# A nanobody against a bacterial PTS EIIA domain

The starting design is a 122-residue nanobody that rests all three CDR loops on its target, a bacterial PTS EIIA type-2 domain-containing protein.

Target sequence: MKIADILTKEHIITELNSYDKKGVLDELSSFLKDKGEISNKENLLAALIEREKLGSTGIGENVAIPHAKISEIDKIITVFARSQNGVEFESLDQKPVNFIYLILAPENSVGQHLKALARISRLFNNPSLRESVLRAHETDQIYSILVDEDSKFI

Starting design: EVQVVESGGGLVQPGGSLRLSCAASGFSAYSHILYYGWYRQAPGNQHERVAIIAIFYAGHYPDSVKGRFTISRDNAKNTGYLQMNSLKSEDTAVYYCATQIVDSDWRPTEYWGQGTQVTVSS

In silico complex, binder last:
């Protein structure tokens, strides 16, 4: 799968307002409710928090990939969000997070959600991509950077 | 069942090198290894994490081994590696690999190997 298959420009947040894990997860949940992608914000937020309790999704190098299965959706939904100042996300390397890529999957998803997680992880392994995303000004620039770098993978 | 097996331990002189391997198997094709972690335990001490690598290739290390140890992973082989250089007598310990494997429900489970002895001695 390609990033363009799971991310639209409308699901890019160029600057998060929140400073910590719970605040960011709450902000992402509100964003999706406001976009009409979910109806039960509290259920989504609870699912994300419960997943984080099993082990932080802040995987290092200023990247977090929060993820959960929820019952109210029938396809994978993703949101990319940036924080210039960084978010306290309890990352494995104990560094703040600038890049947050949320992945939501249906309860009955079998393998596509694991492919999405792997693809996004591979994409953000590139330090040049991370630097370009930090310097971008607008949603269209961020989207192009992600899609163009993703196009280099099979 | 899921198995995690370390190998590559042994006896080495101070200043020498060893490469440890951590092979993970017995999980479904719908599972994903989120991280490999290397821990060590000398007699009478608690476990110390000496390296961790998540999906990214950049490893994270405590000061006691930084610059000497390098963690890596080969996802095609479901194997993690710890390259240990410039070994010192204080590196003598049993080294354990821990893996976190996320199943098809995105629920993580941590699995530990049985350990491999590393002895640094003149």

Numbering runs sequentially along each chain, not by an antibody scheme. The binder's CDR3 sets Trp106 between target strands and a helix, while its Asp105 forms a salt bridge with target Lys69. CDR2 spans the target from the loop around Ile59 to helical Ser121 and Asn125, and CDR1 touches target Leu92, Val110 and Gly111.

All structures and binding outcomes here come from computation, not experiment. Each step edits the current lead, the best design so far, and is compared with it.

## CDR3 and its CDR2 neighbours

Binder Trp106 lies against target His67, Ala68, Ile103, Ala105 and His113, with a backbone hydrogen bond to Arg51. Is the W106S variant predicted to be a stronger binder than the current lead?

No, weaker. The variant cannot be placed reliably on the target. Serine is small and polar, so it probably leaves a largely nonpolar pocket unfilled.

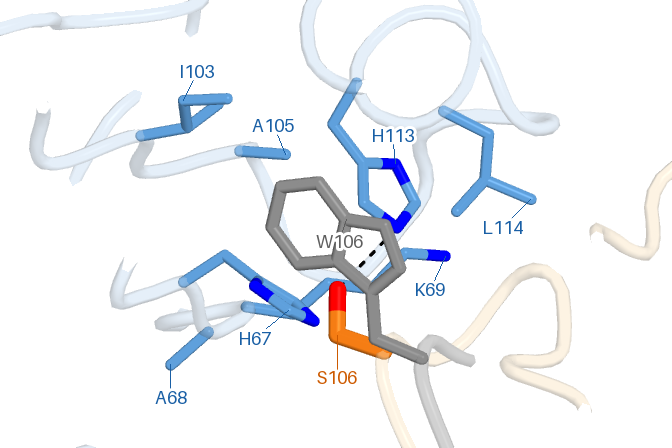
W106S, with the old side chain in gray, the new one in orange, and target residues including His67, Ile103 and His113 in blue. Here and below, any dashes link polar atoms that lie close in one sampled model; the text goes by what most predictions agree on, which may be fewer bonds.

Binder Ser104 makes backbone hydrogen bonds to target Lys69 and His113, while binder Arg107 grazes target Leu54. If we swap in S104Q/R107I, does the modelled hold change?

Not really. Gln104 keeps only the His113 bond, and Ile107 finds no lasting partner. Neither original side chain seems essential, and the lead stays.

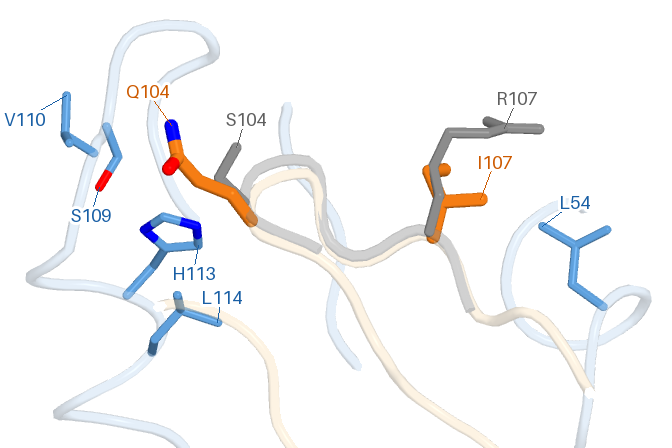
S104Q/R107I near target Leu54, Val110 and His113.

Binder Tyr57 rests on target Asn125, and binder Trp106 fills the pocket by target His67. Does Y57V/W106I disrupt the predicted association?

Yes, it does, and no dependable pose emerges. Isoleucine is hydrophobic but may be a poor substitute for a flat ring, although Val57 could share the blame.

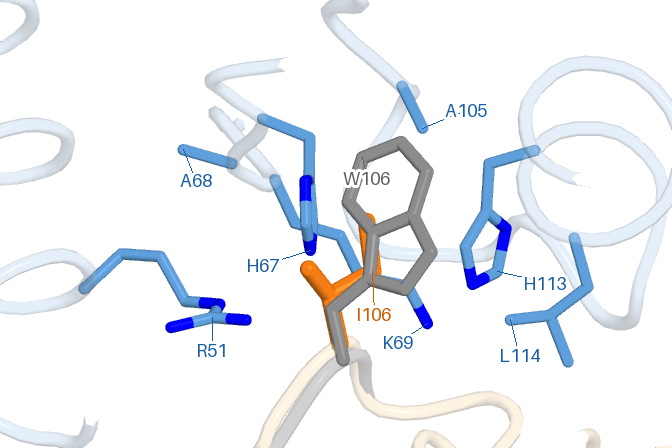
W106I among target His67, Ala68, Ala105 and His113.

Binder Ala58 touches target Glu61, away from the pocket holding binder Trp106. True or false: A58Y/W106Y would be expected to outperform the current lead in binding.

False, it is predicted to underperform. With no trustworthy pose, contacts cannot explain why. Tyrosine keeps position 106 aromatic while position 58 gains considerable bulk, so this is no verdict on either tyrosine alone.

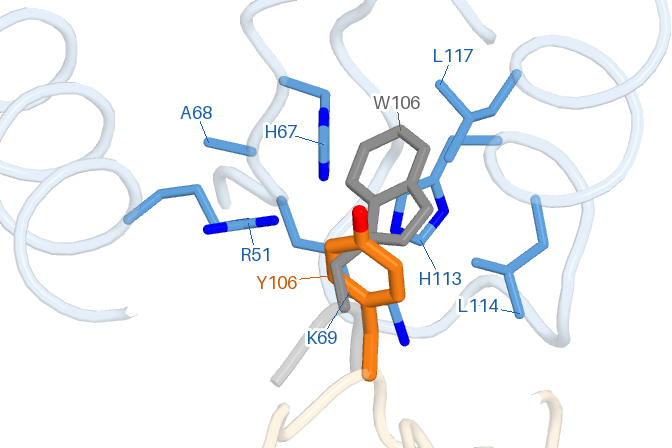
W106Y beside target Arg51, His67, His113 and Leu117.

W106H changes only the binder ring that meets target His67, Ile103 and His113. Is this variant computed to bind more strongly than the current lead?

No, more weakly, and its placement is uncertain. Histidine is aromatic but smaller and more polar than tryptophan, which suggests that the pocket needs nonpolar surface as well as flatness.

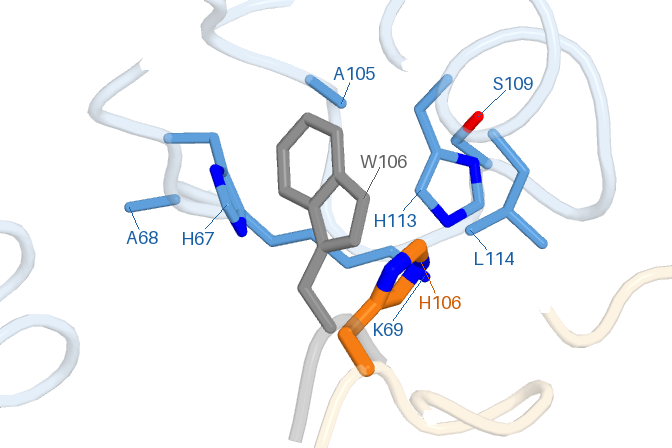
W106H laid onto the earlier design's pose, near target His67, Ala105 and His113.

The binder still has Ala58 against target Glu61 and its Trp106 in the pocket. If we swap in A58H/W106S, does it hold on any differently in the prediction?

Yes, it loses hold, again without a settled pose. W106S was harmful alone, so little can be inferred about His58. The starting design remains the current lead.

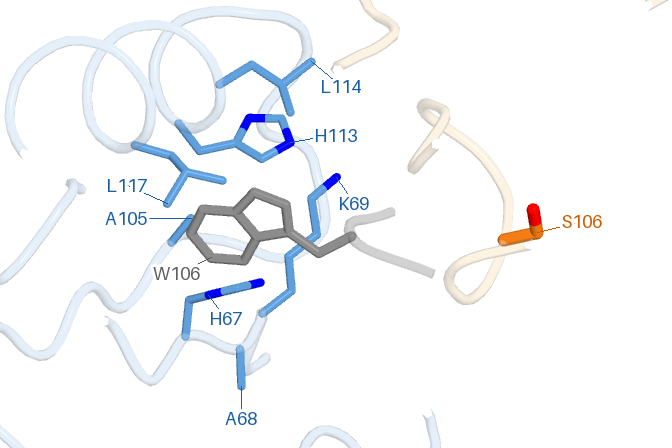
W106S overlaid on the earlier design's pose, with target His67, His113 and Leu117.

## CDR1 and the surrounding contacts

Binder Leu34 only brushes target Arg51 and Ile59, while binder Tyr57 leans on target Asn125. Does L34F/Y57G disrupt the modelled association?

No, association is predicted to improve, and both edits carry forward. Phe34 reaches target Thr57, Ile59, His67 and Leu117, and Gly57 makes a backbone hydrogen bond to Asn125. Binder Gln100 also gains a hydrogen bond to the backbone of target Leu54. The ring plausibly fills a gap while glycine lets CDR2 adjust, but their contributions are not separated here.

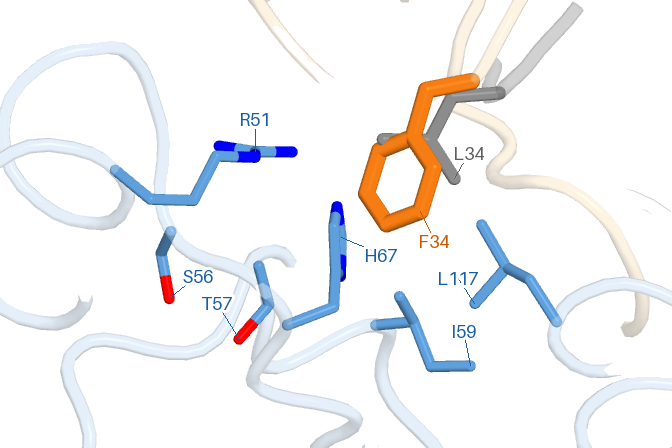
L34F among target Thr57, Ile59, His67 and Leu117.

In this new lead, binder Tyr30 sits on target Val110, and binder His32 skims target Leu114 and Leu117. True or false: Y30L/H32W would outperform the current lead in computed binding.

False, the two roughly tie, so neither edit is kept. Trp32 settles on Leu117, but binder Phe34 loses that contact, and Leu30 only grazes Val110 and Leu114. Packing seems to be traded rather than added.

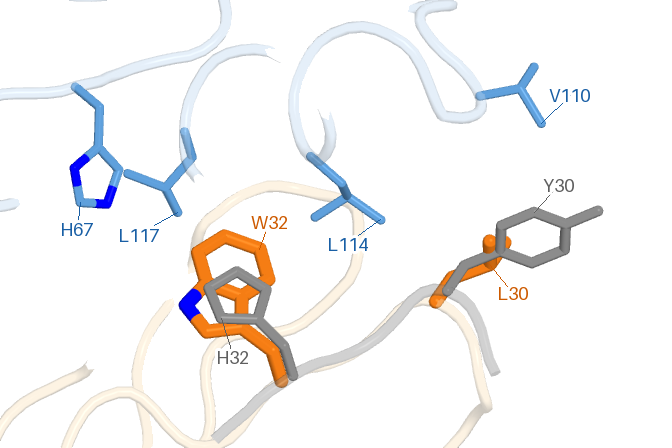
Y30L/H32W near target Val110, Leu114 and Leu117.

Binder Ala54 touches target Ile59, and binder Gln100 hydrogen-bonds to target Arg51 and the backbone of target Leu54. Is A54W/Q100E predicted to be a stronger binder than the current lead?

No, weaker. Trp54 reaches target Leu92 as well as Ile59, but Glu100 loses both hydrogen bonds. Glutamate's side chain cannot donate to a backbone carbonyl as glutamine's can, and it forms no salt bridge with Arg51. That loss may outweigh the added packing, or tryptophan may itself fit poorly.

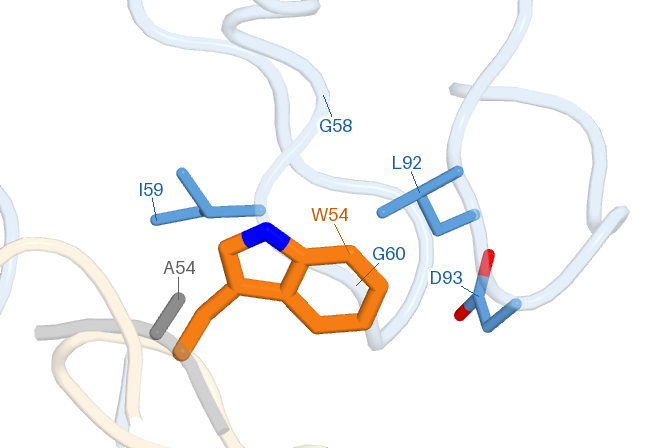
A54W beside target Ile59, Leu92 and Asp93.

Binder Tyr30 contacts target Val110, and binder Ser104 bonds through its backbone to target Lys69 and His113. If we swap in Y30F/S104P, does the predicted hold change?

Not really, and the lead is unchanged. Phe30 shifts to target Leu114, while binder Phe34 loses target Leu117. Pro104 keeps both bonds, probably because they need only its backbone carbonyl.

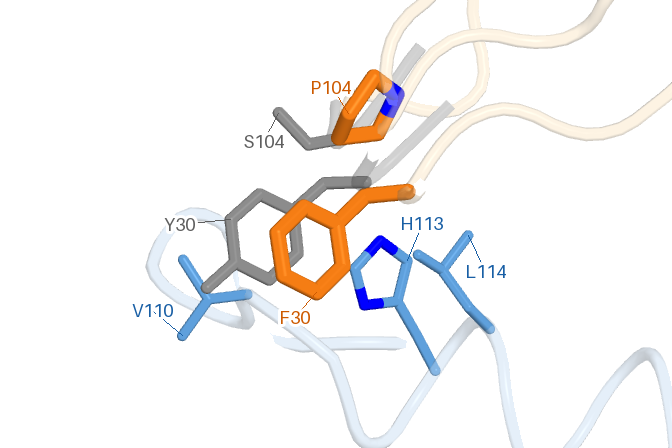
Y30F/S104P with target Val110, His113 and Leu114.

## The His67 pocket and the adjacent helix

Binder Phe56 rests on target Ser121, and binder Trp106 now touches target His67, Ala68, Ile103, Ala105, His113 and Leu117. Does F56G/W106F disrupt the computed association?

No, predicted association improves greatly, and both edits join the lead. Phe106 keeps the pocket contacts, exchanging Leu117 for Leu114, and Gly56 makes a backbone hydrogen bond to target Asn125. Binder His32 and Ile55 gain packing on target Leu114 and Ala118, respectively. Two smaller residues may let the binder sit closer to the helix, though neither can be credited alone.

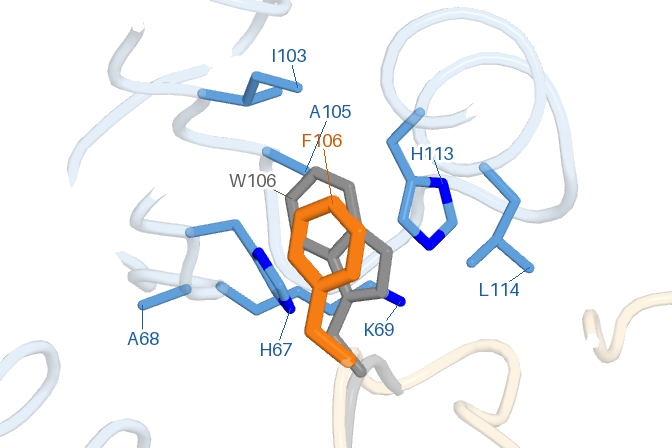
W106F among target His67, Ile103, His113 and Leu114.

Binder His32 now lies on target Leu114, and binder Phe106 occupies the pocket. True or false: H32W/F106T would be expected to bind better than the current lead.

False, it is predicted to bind far worse. Thr106 touches only target Ala68 and Lys69. Binder Asp105 loses its salt bridge and approaches the like-charged target Glu107, and binder Ser104 loses its bond to target His113. In CDR1, Trp32 contacts target His67, Leu114 and Leu117, while Phe34 trades Leu117 for target Ile65. Since H32W was tolerated alongside Y30L, the likelier cause is that losing the ring unsettles CDR3.

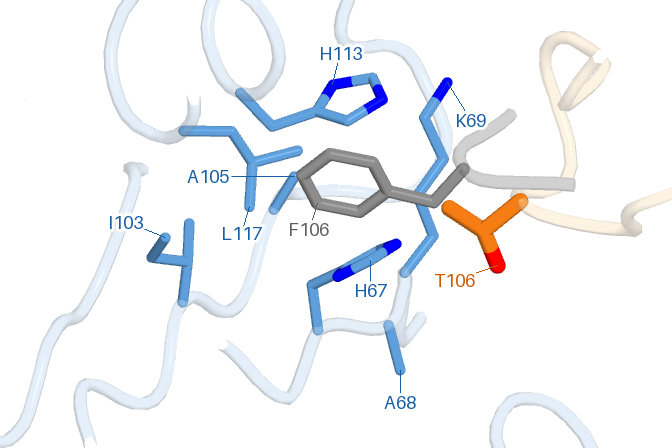
F106T near target His67, Ala68, Lys69 and His113.

Binder Phe34 nestles against target Thr57, Ile59, His67 and Leu117. Is the F34S variant modelled as a stronger binder than the current lead?

No, weaker. Ser34 makes no persistent contact. Binder His32 moves from target Leu114 to Leu117, and binder Phe106 loses target Ala105 while gaining a backbone bond to Arg51. This single edit supports a role for the Phe34 ring, probably as a nonpolar bridge across the target's loop, strand and helix.

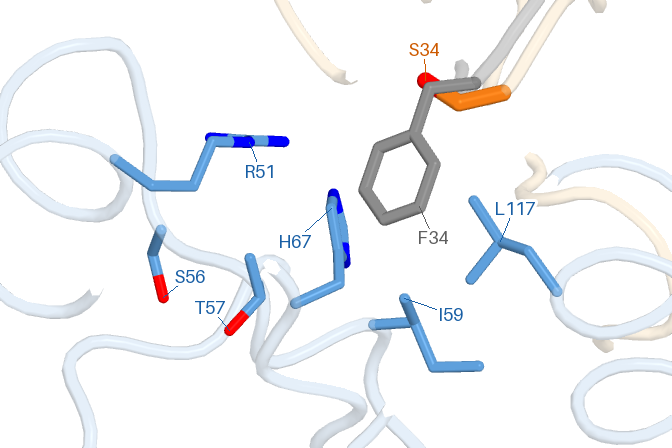
F34S with target Thr57, Ile59, His67 and Leu117.

Binder His32 has target Leu114 as its packing partner. If we swap in H32I, does the modelled binder hold on any differently?

Yes, it is predicted to hold on better, and the edit is kept. Ile32 touches both target Leu114 and Leu117, and binder Phe106 gains a backbone hydrogen bond to target Arg51. A compact hydrophobic side chain probably suits these leucines better than polar histidine, and unlike tryptophan it leaves binder Phe34 on Leu117.

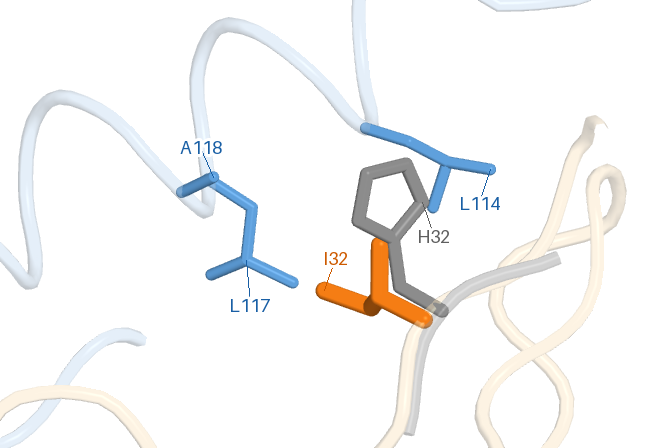
H32I beside target Leu114, Leu117 and Ala118.

Besides that backbone bond, binder Phe106 contacts target His67, Ala68, Ile103, His113 and Leu114. Does F106Y disrupt the predicted association?

No, it is essentially unaffected, and phenylalanine stays. Tyr106 adds target Ala105 and Leu117, plus a hydrogen bond to the backbone of His113. The cost of burying a hydroxyl may cancel those gains. The earlier A58Y/W106Y loss may therefore reflect Tyr58 or the different surrounding loops.

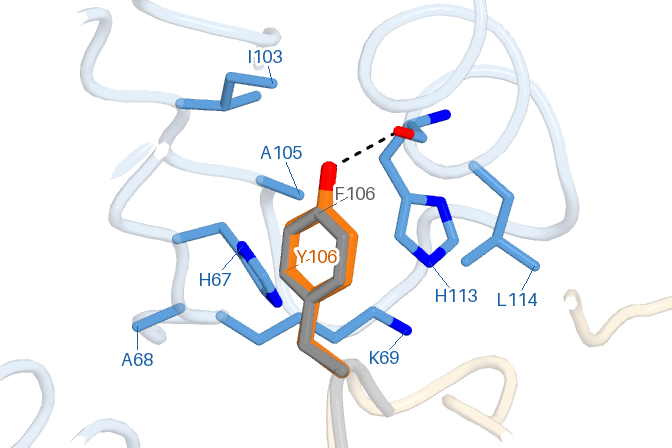
F106Y among target His67, Ala105, His113 and Leu114.

Binder His60 hydrogen-bonds to target Glu61 and rests on Asp93, while binder Phe106 fills the pocket. True or false: H60W/F106Q would outperform the current lead in predicted binding.

False, it would underperform. Trp60 touches target Asp93 and Gln94 and bonds to the Asp93 backbone, but Gln106 has no stable partner. Binder Ala58 and Ser104 lose their backbone bonds to target Glu61 and His113, respectively. Binder Ile55 slides from target Ala118 to Leu117, and binder Gln100 regains bonds to target Arg51 and Leu54. The vacated pocket probably outweighs the gains, although Trp60 is not tested alone.

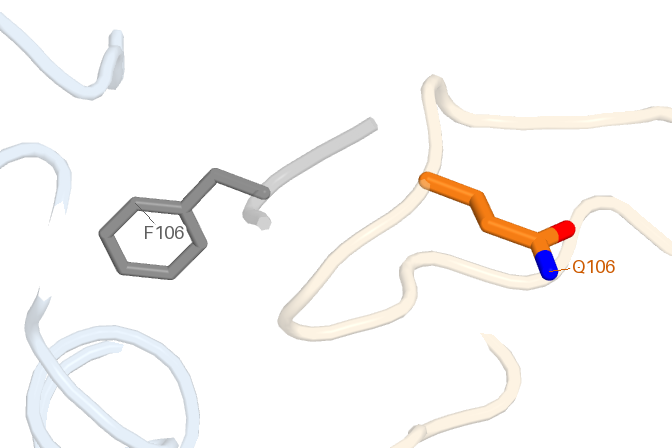
F106Q with the old binder laid onto the new pose and no target residue near enough to draw.

## What this target wants from a binder

The best-ranked design in the series is H32I/L34F/F56G/Y57G/W106F. It has a confidently modelled interface and is predicted to bind far better than the start.

Final design: EVQVVESGGGLVQPGGSLRLSCAASGFSAYSIIFYYGWYRQAPGNQHERVAIIAIGGAGHYPDSVKGRFTISRDNAKNTGYLQMNSLKSEDTAVYYCATQIVDSDFRPTEYWGQGTQVTVSS

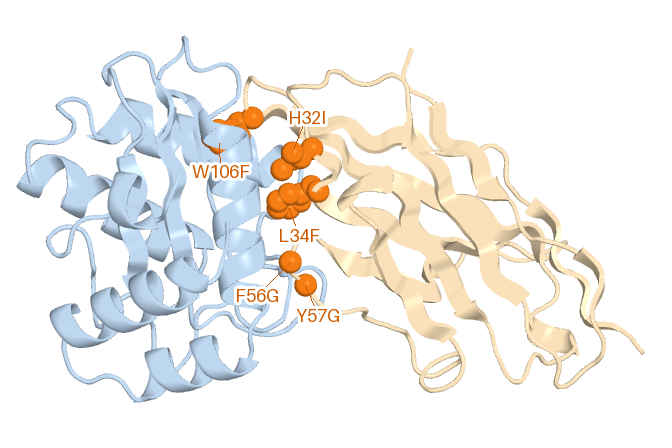
The whole final complex, with the target pale blue, the binder pale orange and side chains that differ from the start as orange spheres.

Above all, the predictions favor a largely nonpolar aromatic ring at binder position 106, in the pocket formed by target His67, Ala68, Ile103 and His113. Phenylalanine and tyrosine serve about equally in the final setting. The predictions also favor phenylalanine at binder position 34, spanning target Ile59, His67 and Leu117, and isoleucine at 32, against the helix leucines. Glycines at binder positions 56 and 57 accompany gains, but neither is tested alone.

Around this core, the favored design keeps the salt bridge from its Asp105 to target Lys69 and the backbone bonds from its positions 58 and 104. Binder positions 30, 104 and 107 appear tolerant of the substitutions tried.

The predictions argue against small, strongly polar or non-aromatic side chains at 106, serine at 34, and the A54W/Q100E pair. Extra contacts alone do not ensure better predicted binding, so judge each new side chain by what its neighbours lose as well as by what it gains.